# Nanobody substitutions against a NifU C-terminal domain

The target is a bacterial NifU C-terminal domain-containing protein, from a family involved in iron-sulfur cluster assembly. The site is a mostly helical surface where hydrophobic side chains lie among charged ones.

Target sequence: MSDQSIPERINIILQEIRPFLLEDGGDVEFVNYEVDTNVAEIRLLGACKTCPMQLMTLRGGIERFILAGIPEIKRVESVR

Starting nanobody sequence: QVQLVESGGGLVQAGGSLRLSCAASGSVSDILIAGWYRQAPGKQREVVATSFLPLPPRYADSVKGRFTISRDNDKNTVDLQMNNLKPEDTADYYCRALIVTDDGRLGEYWGQGTQVTVSS

The predicted pose of the binder on its target:
Amino acid sequence: MSDQSIPERINIILQEIRPFLLEDGGDVEFVNYEVDTNVAEIRLLGACKTCPMQLMTLRGGIERFILAGIPEIKRVESVR
Amino acid sequence: QVQLVESGGGLVQAGGSLRLSCAASGSVSDILIAGWYRQAPGKQREVVATSFLPLPPRYADSVKGRFTISRDNDKNTVDLQMNNLKPEDTADYYCRALIVTDDGRLGEYWGQGTQVTVSS
């Protein structure tokens, strides 16, 4: 884990999350990591079948998960 | 500094029920993902149930409708209610959690396991 690149580590974390999203008709993918700003970009795919409040909580949870797992990252943004 | 301690395993007849409990202790700030895994003799460890709140839990196909995972964030516990048990459910059951400790670090933790034996 610690000898992998930041994008590889992001993808490992996203693989933990994907099964939950897939059952609900959604998905998540890694888009980019900006080394100059230490910002990770992800994309939420599909539609959440639950209420909008759960989507806000889910997005915050994904960010918290990534930031906790990869201390080098300063911010996570959802694109598109 | 974090420990997961499982309890509730034992011997039960087919058709019976057991409730497994997993308590996280130590410097636990947040439990992000928690789940139960099992390993039968001679087989690879497999996922049984996982929880990532607020999403619905996920279950292995072989246990859907019979097992229910639940979490109590106030007590830092993750329970597995197992109903209508079958001999095929016989295995060592392990609690796993991805936990943020009080210092802000994320770690993967496993319990020691609890044996479930289902007799026919």
């Amino acid at each position: 884990m610690s000898d992998q690149s930041i994008p590889e580590r992001i993808n490992i974390i996203l693989q933990e999350i994907r099964p939950f999203l897939l059952e609900d008709g959604g998905d998540v993918e890694f888009v980019n990591y900006e080394v100059d700003t230490n910002v990770a970009e992800i994309r939420l795919l599909g539609a959440c079948k639950t209420c909008p409040m759960q989507l806000m909580t889910l997005r915050g949870g994904i960010e918290r998960f990534i930031l906790a797992g990869i201390p080098e990252i300063k911010r996570v943004e959802s694109v598109r | 500094q974090v420990q997961l301690v499982e309890s509730g395993g034992g011997l039960v007849q087919a058709g019976g029920s057991l409730r497994l409990s997993c308590a996280a202790s130590g410097s636990v700030s947040d439990i992000l993902i928690a789940g139960w895994y099992r390993q039968a003799p001679g087989k690879q460890r497999e996922v049984v149930a996982t929880s990532f709140l607020p999403l619905p839990p996920r279950y292995a196909d072989s246990v859907k409708g019979r097992f229910t995972i639940s979490r109590d964030n106030d007590k830092n516990t993750v329970d597995l209610q197992m109903n209508n048990l079958k001999p095929e459910d016989t295995a060592d059951y392990y609690c796993r959690a991805l936990i943020v400790t009080d210092d802000g670090r994320l770690g993967e933790y496993w319990g020691q396991g609890t044996q479930v034996t289902v007799s026919s």

All structures and outcomes here are model predictions, and none has been checked by experiment. Numbering is sequential along each chain rather than by an antibody scheme, and residues belong to the nanobody unless marked as the target's.

## CDR2 and CDR1

The first variant, F52W+L55N, changed two CDR2 residues: F52 lay against target I17 and F20, and L55 against target F20 and L58. Predicted affinity fell sharply, and no reliable pose emerged. Either a bulkier ring or a polar amide could have disturbed this hydrophobic patch.

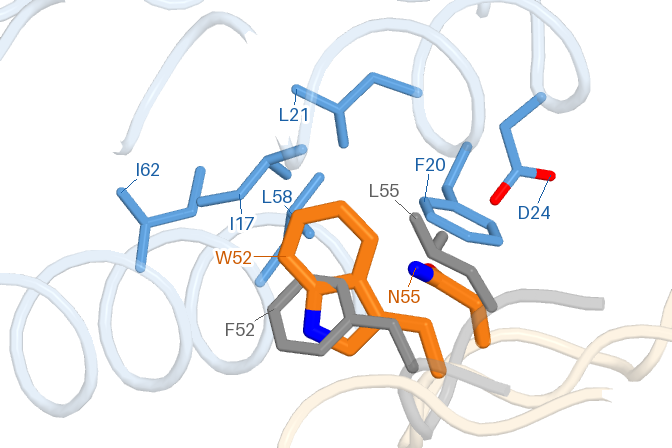
F52W+L55N near target I17, F20 and L58, with old side chains in gray, new ones in orange and target residues in blue. Only one of the repeated predictions is pictured each time, with dashes for its possible hydrogen bonds; a bond that most other predictions lack is treated as absent in the text.

S29L replaced a CDR1 serine that had no consistent target contact. Predicted affinity held about level. Leucine found no partner either, and the substitution was dropped.

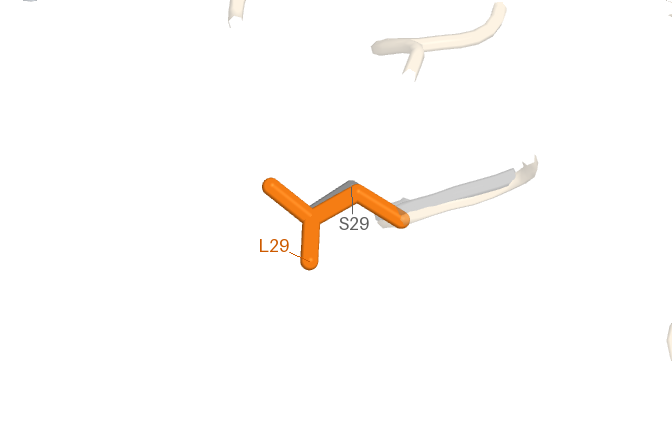
S29L, with the old binder laid onto the new pose and no target residue close enough to draw.

P54D replaced a CDR2 proline resting on target T57. Predicted affinity rose greatly, making this the running best. The aspartate made no stable contact, and L55 left target L58. In CDR3, however, R105 reached target P71 and L106 formed a backbone hydrogen bond with target A68, so the benefit may have been indirect.

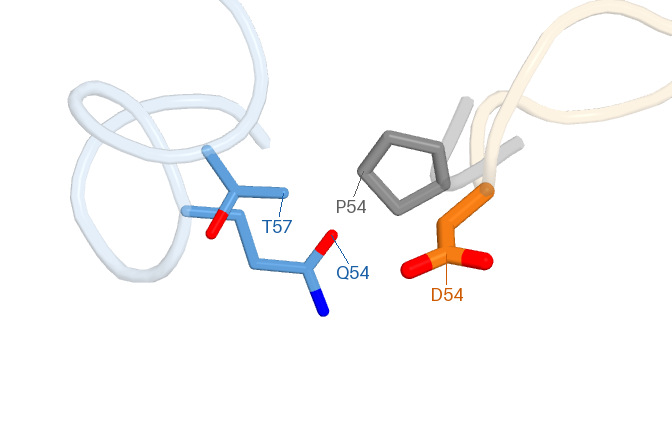
P54D beside target Q54 and T57.

F52D+D54N changed the largely unengaged D54 along with F52, which now touched target I17, F20 and F65. Predicted affinity fell steeply, leaving no dependable pose. A carboxylate among hydrophobic residues was the likelier cause, though neither substitution was tried alone.

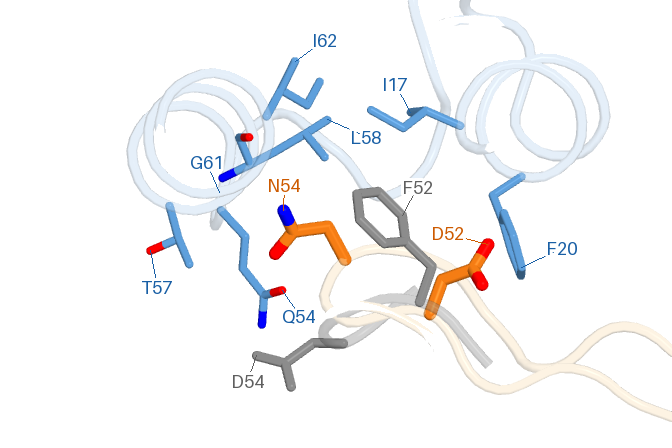
F52D+D54N laid onto the earlier design's pose, near target I17, F20, Q54 and T57.

## CDR3 and the neighbouring CDR2 patch

R105P altered the CDR3 residue lying against target P71. A large fall in predicted affinity followed. Proline kept that contact, so the contacts do not explain the result; its constrained backbone may have suited the loop poorly.

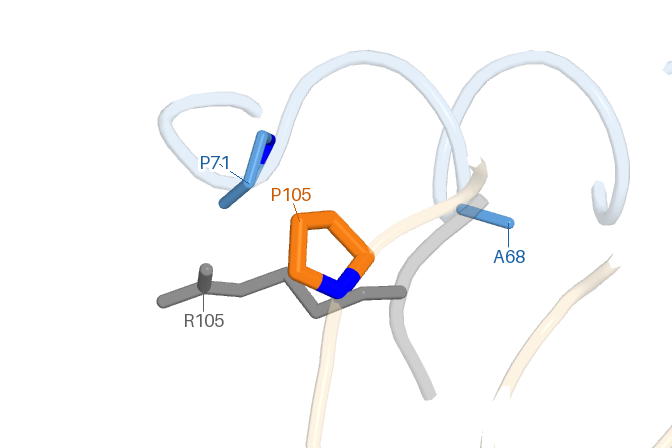
R105P beside target A68 and P71.

F52R on its own replaced the ring that met target I17, F20 and F65. Predicted affinity fell heavily, and the complex could not be placed with confidence. Burying a charge in place of an aromatic ring was probably too costly.

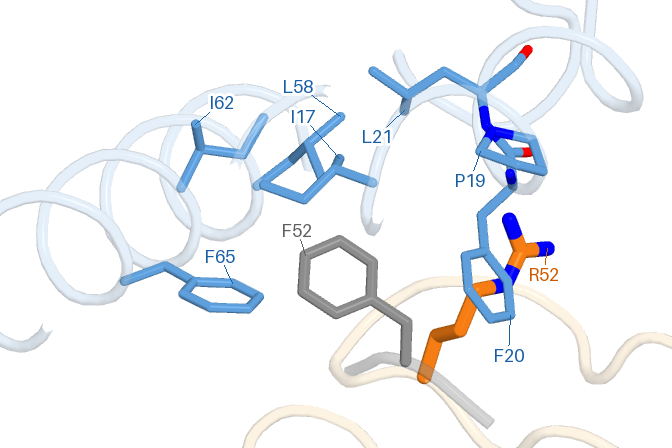
F52R laid onto the earlier design's pose, near target I17, F20 and F65.

L98R changed a CDR3 leucine that touched target E16 and F65. Predicted affinity rose, and the variant became the running best. Arginine kept both contacts and added a salt bridge to target E16, already paired with R96. Its long stem and charged tip plausibly suited this boundary between aromatic and acidic surface. CDR2 also gained contacts, with F52, L53 and L55 reaching target I62, L58 and L21 respectively.

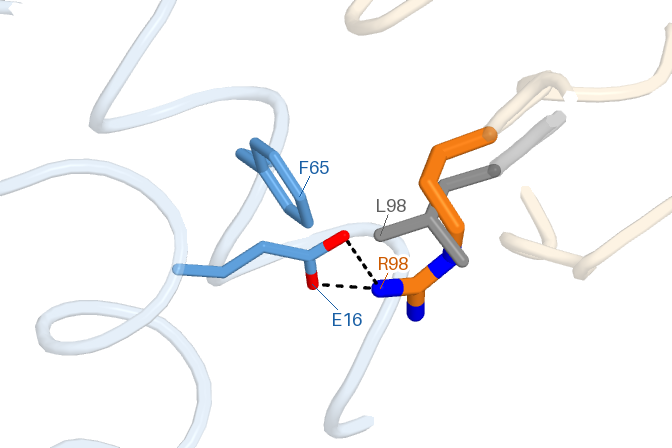
L98R beside target E16 and F65.

V100L lengthened a CDR3 side chain seated on target A68. Predicted affinity fell a long way. Leucine only grazed target R64 and A68, while D30 lost its packing on target R64, R105 left target P71, and the L106 hydrogen bond disappeared. The extra length probably displaced the loop.

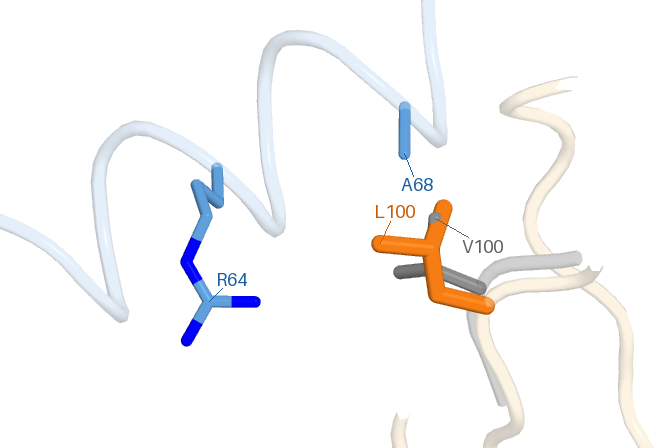
V100L beside target R64 and A68.

G104V added a side chain where CDR3 only brushed target A68. There was no clear change in predicted affinity. Valine did settle against that alanine, apparently to little benefit, and glycine was retained.

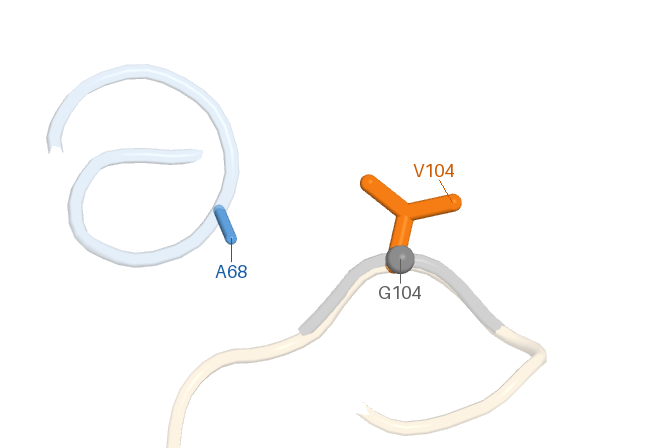
G104V beside target A68.

L106F replaced the leucine covering target F65, A68 and G69 and hydrogen bonding to the target A68 backbone. The predicted affinity fell markedly. Phenylalanine touched the same residues but lost the bond, and D30, V100 and R105 lost their packing on target R64, A68 and P71 respectively. The larger ring may have held the two backbones apart.

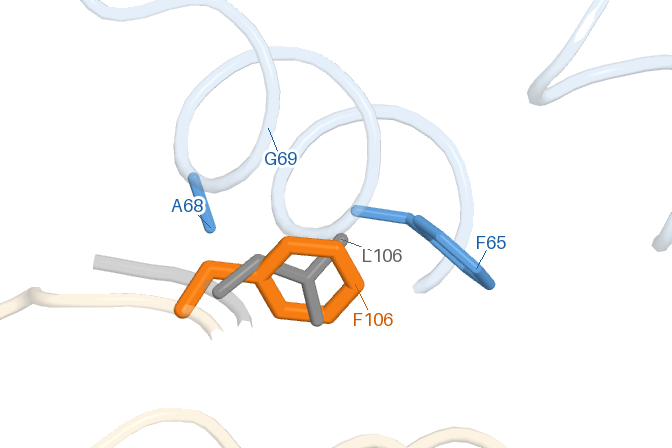
L106F beside target F65, A68 and G69.

## CDR2 and the CDR1 edge

S51I+F52I changed a serine that skimmed target F20 and the ring spanning target I17, F20, I62 and F65. Predicted affinity fell substantially. I51 had no lasting contact, and I52 reached only target I17 and F20. Although L53 picked up target I17 and I62, D30 and R98 lost their packing on target R64 and E16 respectively. Isoleucine may have been too small to replace the ring, but I51 could share the blame.

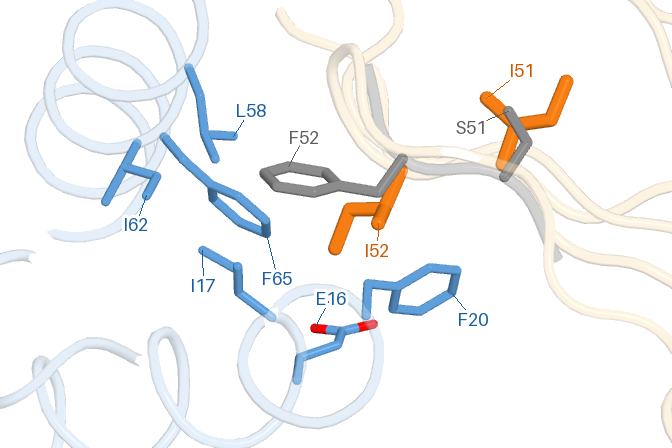
S51I+F52I near target I17, F20, I62 and F65.

D30E+D54P lengthened the CDR1 residue salt-bridged to target R64 and restored proline where aspartate lightly touched target Q54 and T57. With this pair, predicted affinity rose, giving a new running best. E30 kept the bridge, P54 met target T50, Q54, T57 and L58, and L55 gained target D24 and T50. F52 left target F65, and L53 left target L58 and G61. Proline now had more partners than at the start, which suggests that its value depended on the surrounding design, though the gain cannot be assigned to either substitution.

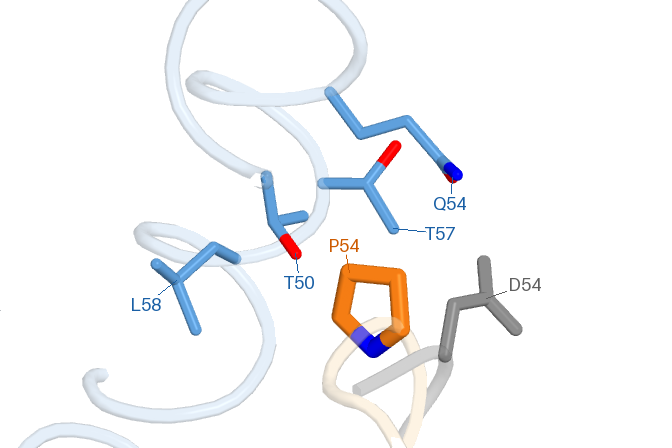
D54P beside target T50, Q54, T57 and L58.

## The CDR3 tip and CDR2 position 55

R105K exchanged the arginine on target P71 for another long cation. Predicted affinity was essentially unchanged, and arginine stayed. Lysine only brushed target A68, suggesting that contact with target P71 was dispensable.

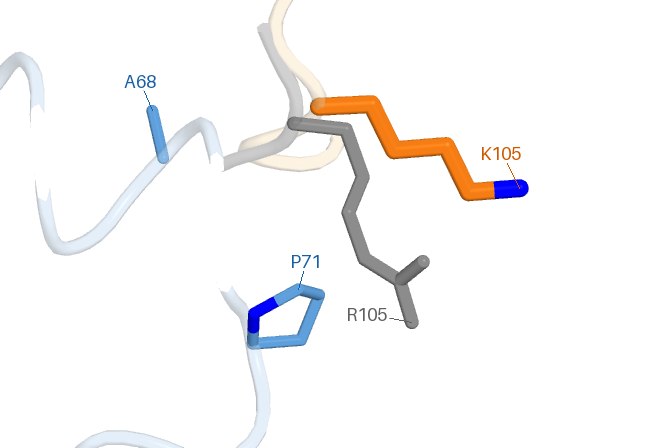
R105K near target A68 and P71.

L106F was tried on the newer running best, where leucine still covered target F65, A68 and G69 and made its backbone hydrogen bond. Predicted affinity fell. F52 gained target G61, but the bond and the V100 contact with target A68 were lost again, consistent with the ring crowding CDR3.

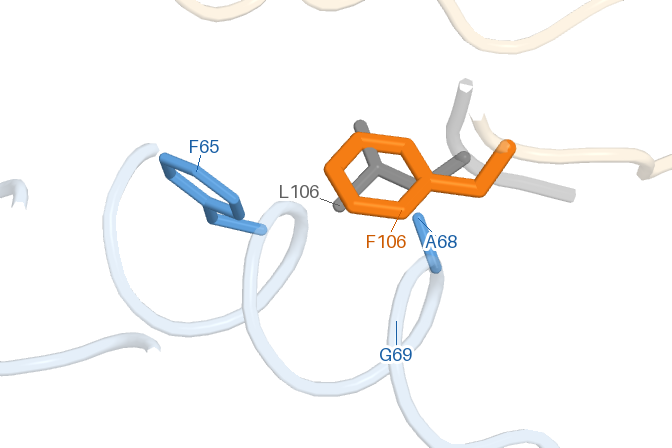
L106F with target F65, A68 and G69.

G104V was also repeated, with glycine still just grazing target A68. Predicted affinity stayed about the same. This time valine hardly reached the alanine, and it was not carried forward.

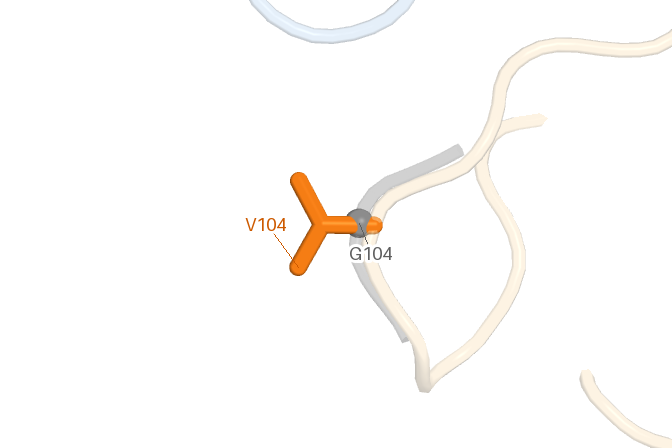
G104V, with no target residue close enough to draw.

L55I reshaped the CDR2 leucine touching target F20, L21, D24, T50 and L58. The result was a fall in predicted affinity. Isoleucine kept all but target T50, and P56 lost target D24. Branching nearer the backbone probably fitted this spot less well, despite the equal size.

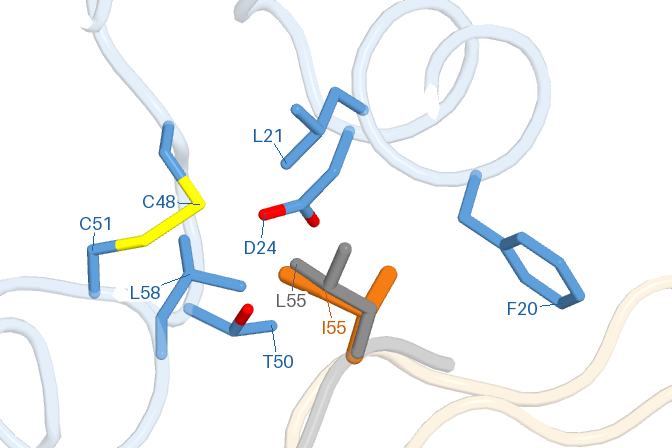
L55I among target F20, L21, D24, T50 and L58.

R105Y put an aromatic ring in place of the arginine on target P71. Predicted affinity fell. Tyrosine made no persistent contact, and P54 left target T50. Since lysine had been tolerated and proline had not, a flexible, positive side chain may matter more here than any one contact.

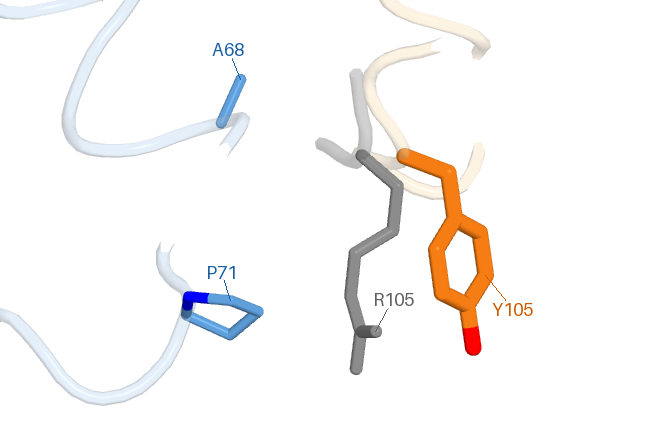
R105Y near target A68 and P71.

## The final interface

The best design overall came from the D30E+D54P variant. With position 54 back to proline, it differed from the start only by D30E+L98R. Its predicted affinity was far higher than the starting nanobody's, and its interface was modelled with confidence.

Final nanobody sequence: QVQLVESGGGLVQAGGSLRLSCAASGSVSEILIAGWYRQAPGKQREVVATSFLPLPPRYADSVKGRFTISRDNDKNTVDLQMNNLKPEDTADYYCRARIVTDDGRLGEYWGQGTQVTVSS

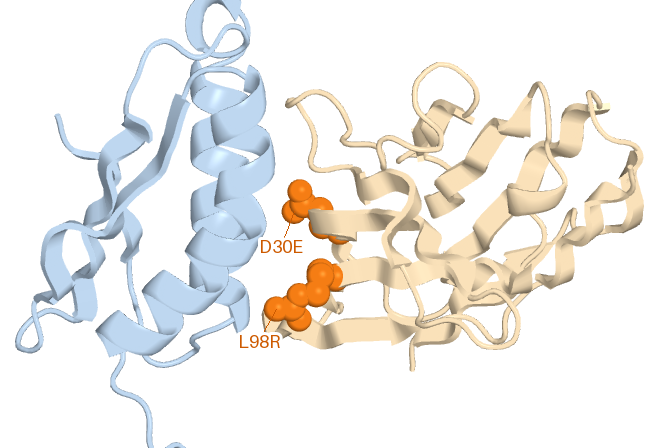
The final complex, with the target in pale blue, the binder in pale orange and side chains that differ from the start as orange spheres.

The predictions favor a hydrophobic centre, with phenylalanine at 52 against target I17, F20 and I62, and leucine at 55 against target F20, L21 and L58. In CDR3 they favor compact V100 on target A68, and L106 on target F65 with its backbone bonded to target A68. L32 and I33 also covered target F65, but were never varied.

Around this centre, the predictions favor complementary charges: R98 and R96 at target E16, an acidic residue at 30 facing target R64, and R58 at target E23, although R58 and R96 went untested. Position 105 accepted arginine or lysine, position 54 depended on context, and added bulk at 29 or 104 brought no predicted gain. The changes to avoid are charge at 52, isoleucine at 55, larger side chains at 100 or 106, and proline or tyrosine at 105.